Designing a minibinder against a DUF47 family protein

The target is a DUF47 family protein from Methanomicrobia.

Target sequence: MREEKKEKKVSEIFLKTVNSFYKESATIFKECDEILDNYKKGKDITDDLNAFKLRRPSIFALIDGIFHKEVDLEDKLDRAGIEEEKREKMREFKNRFAGLSDEIDLFVLAELGIGI

Starting binder sequence: MPSDKEIKKFLKKAIKAAKKSDEDGQYFIVLKLDFLKEDPSLSDKNKERIDDAIDYIIENFLQ

Structure prediction before any mutation:
Amino acid sequence: MREEKKEKKVSEIFLKTVNSFYKESATIFKECDEILDNYKKGKDITDDLNAFKLRRPSIFALIDGIFHKEVDLEDKLDRAGIEEEKREKMREFKNRFAGLSDEIDLFVLAELGIGI
Amino acid sequence: MPSDKEIKKFLKKAIKAAKKSDEDGQYFIVLKLDFLKEDPSLSDKNKERIDDAIDYIIENFLQ
């Protein structure tokens, strides 16, 4: 029961985070549009990514997971019972913000490698 | 490829960060650790260490 109970808790966290992403998607897309625009202008977006993460830590982890090549996100969404409409929004995010993927990955690695 | 020592040090830092965080920050850490497990280059032992860290965070900070 320990392993099954642990998996249930992680799935609940994932589900809550996906639902929050979907509910707030208009604002998230707008904020990420601005970040992508700054990046295309050659600006350093580290502060923008940090501000986004501080506002929405769990959603930021989900976004990082969207771009993580090793994560079978479709399998995780299917196991959590996520509706197709929400999956489509996540695919839309991935396609639209693909230009940010390397910077998000570098930002997260720096965050996790931290001596904060 | 992170060494066993680097993984252990990283997981200690993740637990300390979770202790200092609110619920949403704890969700961030749990999700990041769960996604990290998908890295096929991780040994079974390191995947187990990650699972143990996730369990610790859930049991001590999210219950």

All structures and binding effects here are computed estimates that experiments would have to confirm.

Q: Does F10W match, exceed or fall short of the predicted binding of the parent sequence, meaning the best binder so far?

A: It matches it, and the parent stays. In the binder's first helix, the larger ring trades the target's L112 for its I114, apparently an even exchange of hydrophobic partners.

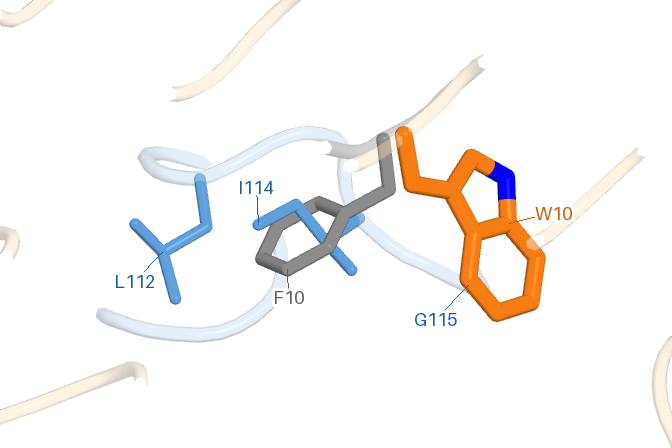
F10W beside target L112 and I114, with the old side chain gray, the new one orange and target residues blue. Throughout, dashed lines are the polar contacts of just the one model drawn; a bond that most other predictions lack is treated as absent in the text.

Q: Does K13H help or harm predicted binding?

A: Neither, really, so it is not kept. This first-helix lysine only grazes the target's G113, and histidine finds no steady partner.

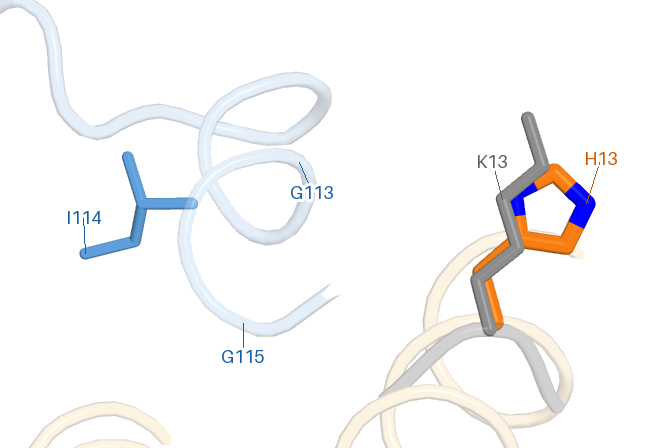
K13H near target G113, I114 and G115.

Q: Should L31Q, D52E and Q63L be carried forward?

A: No; they seem to undermine binding severely, and the binder cannot be placed reliably. The binder's L31, in its second helix, lay against the target's I13, F14, T17 and A61, while the other two positions had no lasting contacts. A polar amide on that largely hydrophobic patch is the likely culprit, though it is not tested alone.

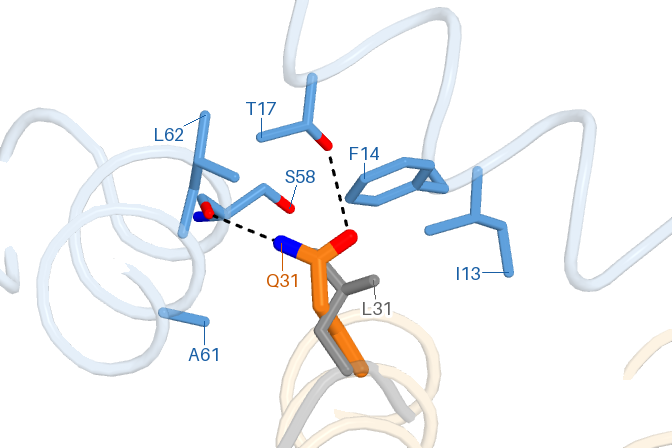
L31Q among target I13, F14, T17 and A61.

Q: Do D24G, Y27S and F28T give the target a stronger partner?

A: No, a weaker one is predicted. All three shrink second-helix side chains. Glycine gives up the aspartate's hydrogen bonds to the target's S58, although threonine now bonds there instead. Serine still touches target I13 but loses K16, and the binder's L31 slips off I13. Thinner packing may explain the result, but no single mutation can be blamed.

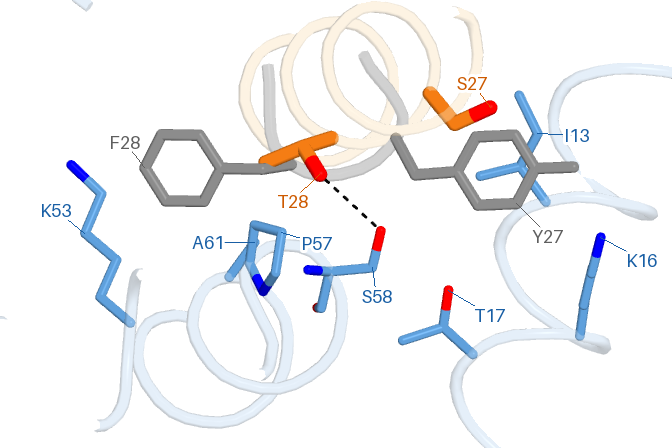
F28T and Y27S near target I13, K16, P57 and S58.

Q: How do F10L, D39E and I58F compare with the parent sequence?

A: They fall short in predicted binding. Leucine moves from the target's L112 to I114, the loop glutamate forms a salt bridge with target K69, and the third-helix phenylalanine extends from target K9 onto V10 and I13. Yet the binder's F35 and E38 both leave target V71, so the additions may come at the cost of a better fit nearby.

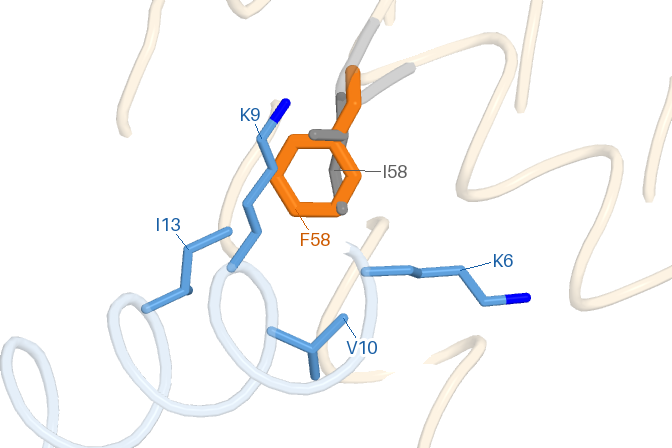
I58F beside target K9, V10 and I13.

Q: Are F10S, F35L and D51H a help or a harm?

A: A large harm, by prediction. The binder's F35, in the second helix, rested on the target's F14, G65, V71 and K76; leucine keeps only K76. Serine loses target L112, and the binder's D24 loses its bonds to target S58. Histidine's new hydrogen bond to target E3 probably cannot repay so much lost contact.

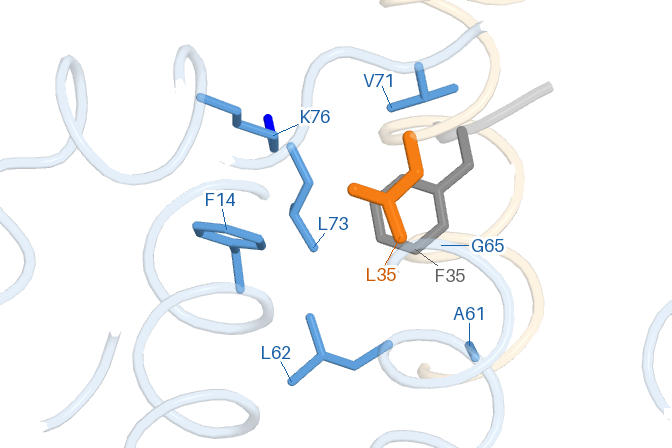
F35L among target F14, G65, V71 and K76.

Q: Should L31Y, F35V and E38L go into the design?

A: No; predicted binding drops sharply, with no trustworthy placement of the binder. Tyrosine may crowd the patch around the target's F14, valine is probably too short to replace the ring, and leucine cannot keep glutamate's salt bridge to target K76. Any or all could be responsible.

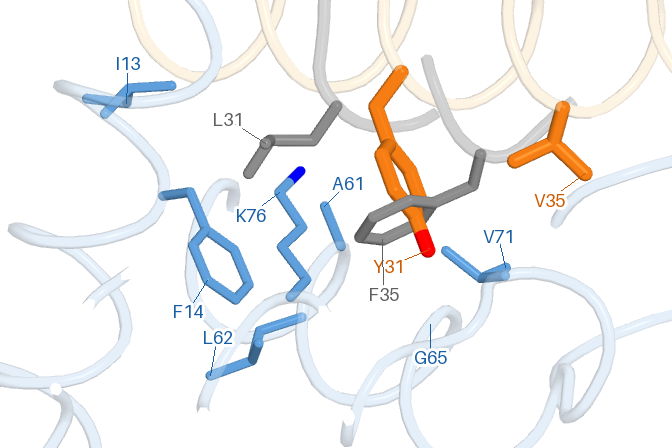
L31Y and F35V near target I13, F14, A61 and V71.

Q: Does Y27E make a stronger partner for the target?

A: No, it is modelled as weaker. Tyrosine lay against the target's I13 and K16. Glutamate still touches I13 and forms a salt bridge with K16, but the binder's D24 loses its hydrogen bonds to target S58. An attractive charge pair may be paid for elsewhere along the helix.

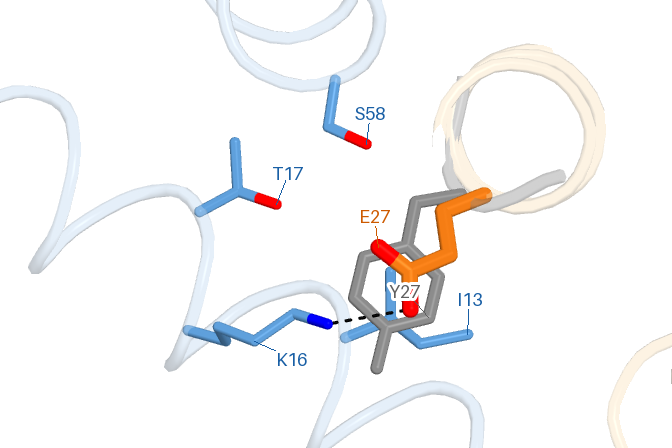
Y27E near target I13, K16 and S58.

Q: Does F10Y retain, exceed or fall short of the parent's predicted binding?

A: It exceeds it, and this becomes the parent sequence. Tyrosine keeps the target's L112 and adds I114, whereas tryptophan and leucine swapped one for the other. A ring of the original size, extended by a hydroxyl, may be just right to span both.

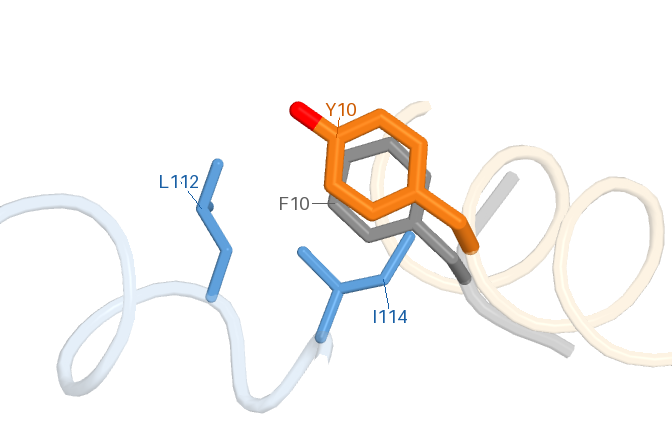
F10Y beside target L112 and I114.

Q: With Y10 in the binder, does Y27E help or harm?

A: It harms predicted binding greatly. Again the salt bridge to the target's K16 forms, and again the binder's D24 lets go of target S58. The binder's K37 also comes near the target's R2, and repulsion between these positive charges may add to the cost.

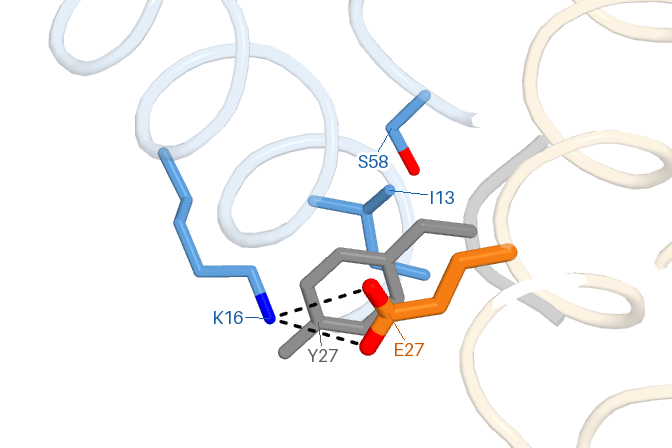
Y27E with target I13, K16 and S58.

Q: Should F28G be adopted?

A: Yes; it seems to boost binding, and it joins the parent sequence. Phenylalanine lay against the target's K53, P57 and A61, while glycine only brushes P57, S58 and A61. Lost contacts do not explain a gain, but perhaps the bulky ring kept the helix from settling comfortably. The earlier threonine here came with other mutations, so it cannot test that idea.

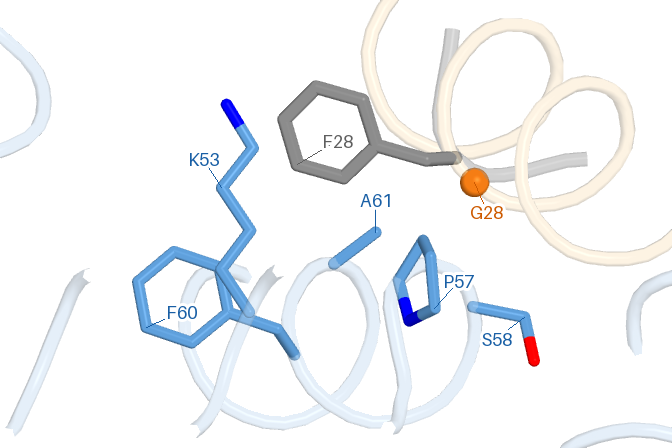
F28G facing target K53, P57, S58 and A61.

Q: Do P2I, K45E and D55E offer the target a stronger partner?

A: No, an equivalent one by prediction, so the parent stands. Binder positions 2 and 45 have no steady contacts before or after. In the third helix, aspartate rested on the target's K6, which glutamate merely skims.

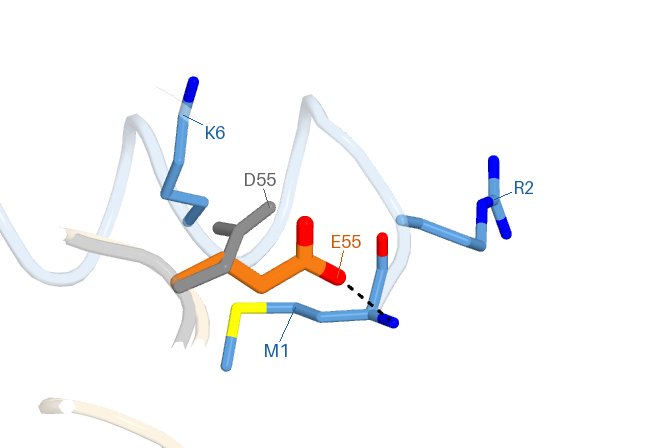
D55E near target R2 and K6.

Q: With G28 in the binder, where does Y27E stand against the parent sequence?

A: Level in predicted binding, and it is not kept. Glutamate lies against the target's I13 and K16 and forms the K16 salt bridge, this time with no loss of bonds to target S58. Removing the neighboring ring may have given it room. A mutation's effect depends on the sequence around it.

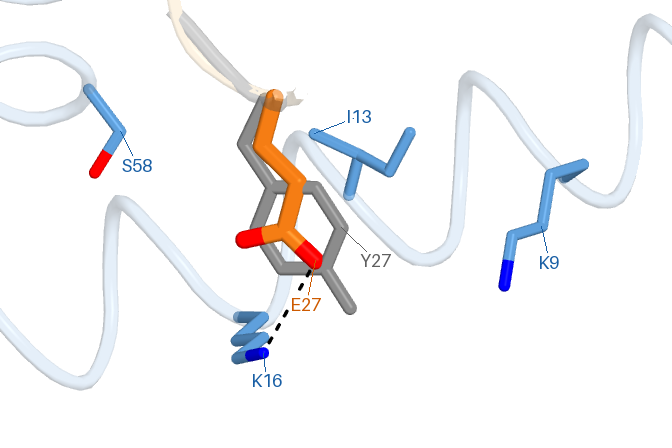
Y27E alongside target I13, K16 and S58.

Q: Do K32R, E38D and D55E help or harm?

A: They are predicted to help, and all three enter the parent sequence. In the second helix, lysine had only glancing contacts, whereas arginine forms salt bridges with the target's D64 and E111 and rests on V108. The shorter aspartate keeps target V71 and the K76 salt bridge, and adds a hydrogen bond to the backbone of target D72. The new glutamate pairs with target R2. The charges are well matched, but the credit belongs to the group.

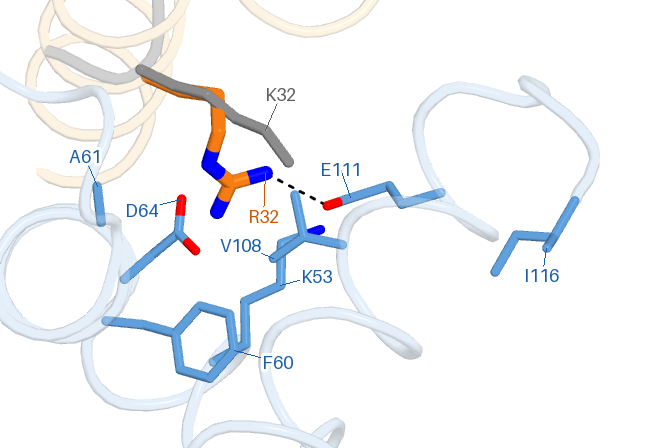
K32R near target D64, V108 and E111.

Q: Should D51V be carried forward?

A: No; it seems to undermine binding. The binder's D51, in the third helix, now forms a salt bridge with the target's K6, which uncharged valine cannot do. The binder's D38 also loses target V71 and D72, suggesting that this charge pair helps position the wider interface.

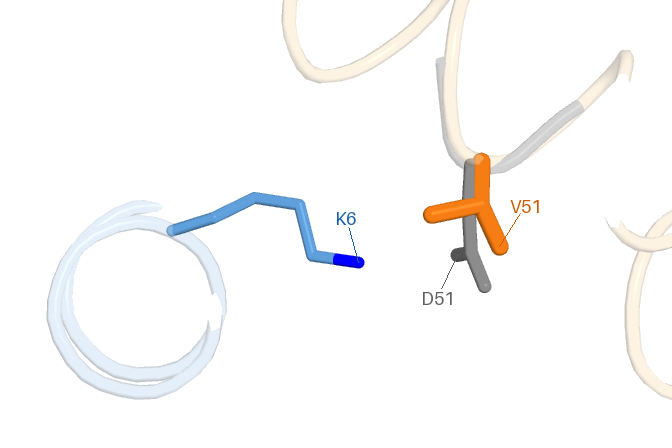
D51V beside target K6.

Q: Do V30N, D34L and D38M give the target a stronger partner?

A: No, a far weaker one is expected. Polar asparagine largely withdraws from the target's I13, where valine sat. Replacing the two aspartates removes their salt bridges to target K76 and the hydrogen bond to D72, and the binder's F35 shifts off target V71 and K76. Leucine and methionine do find contacts, but these seem poor substitutes for acids beside a lysine.

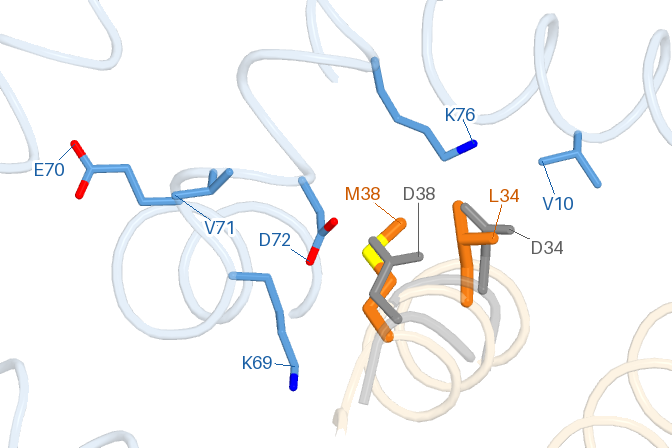
D38M and D34L near target V10, V71, D72 and K76.

Q: Do F35Y, D51E and D52F match, exceed or fall short of the parent's predicted binding?

A: They fall short. Tyrosine keeps the target's G65, V71 and K76 but loses F14 and A61, perhaps because its hydroxyl suits that hydrophobic spot poorly. Glutamate keeps the charge yet loses the salt bridge to target K6, and phenylalanine finds no partner. The binder's D38 again leaves target V71 and D72. Since D51V alone was costly, tyrosine need not be the cause.

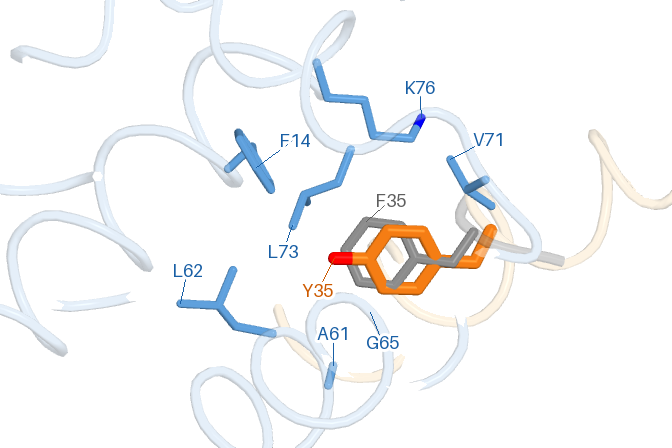
F35Y among target F14, A61, G65, V71 and K76.

Q: Is R32S a help or a harm?

A: Neither, in the prediction, and arginine stays. Serine gives up the salt bridges to the target's D64 and E111 and the contact with V108, only grazing A61. Those bridges apparently add little, so the earlier joint gain may owe more to the mutations that accompanied K32R.

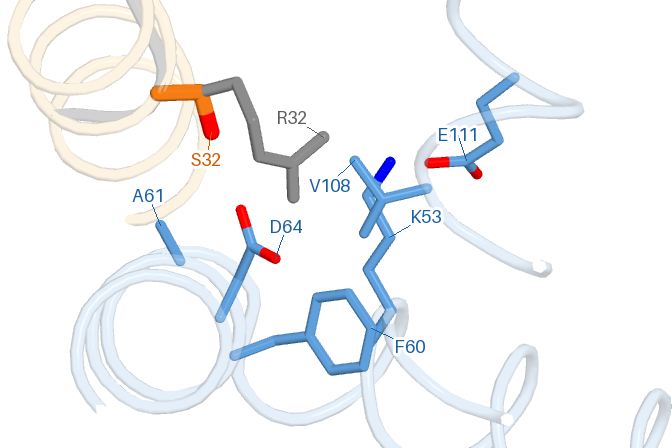
R32S near target A61, D64, V108 and E111.

Q: Should D52L go into the design?

A: It is optional, as binding seems unaffected, and it is left out. This third-helix aspartate only skims the target's R2, and leucine makes no lasting contact, so little is at stake.

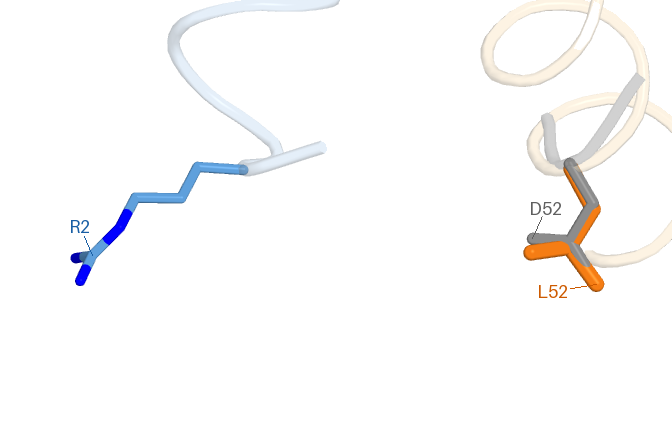
D52L near target R2.

The best design overall carries F10Y, F28G, K32R, E38D and D55E. It is predicted to bind far better than the starting sequence, with a confidently modelled interface.

Final binder sequence: MPSDKEIKKYLKKAIKAAKKSDEDGQYGIVLRLDFLKDDPSLSDKNKERIDDAIEYIIENFLQ

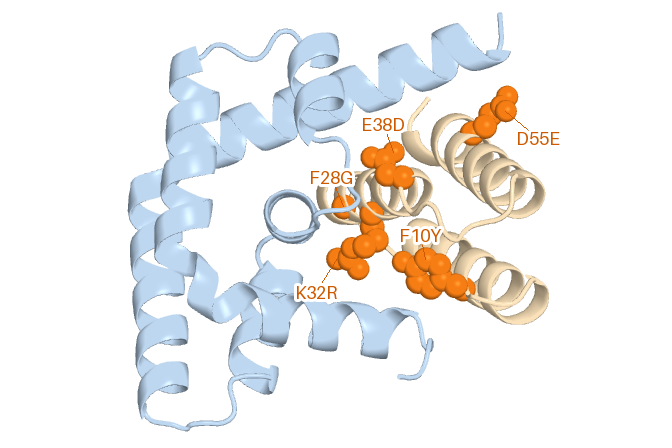
The final complex, with the target pale blue, the binder pale orange and the side chains that differ from the start as orange spheres.

What does this target want from a binder? The predictions favor a second helix with hydrophobic V30, L31 and F35 covering the target's I13, F14, A61 and V71. Every variant that changed these residues fared worse, though each carried other mutations too. Nearby, they favor glycine over phenylalanine at binder position 28, with D24 hydrogen-bonded to target S58. Tyrosine is the safer choice at binder position 27, since glutamate at best breaks even. At binder position 10, tyrosine does best against target L112, although its extra contact with I114 does not persist in the final model.

Around that core, the predictions favor acids facing the target's basic residues: binder D34 and D38 at K76, D51 at K6 and, less certainly, E55 at R2. Binder positions 13, 32 and 52 tolerate the changes tried alone. They argue against polar or ill-fitting side chains in the hydrophobic core, hydrophobic replacements for the acids at 34, 38 and 51, and new contacts that displace the binder's hold on target S58 or V71.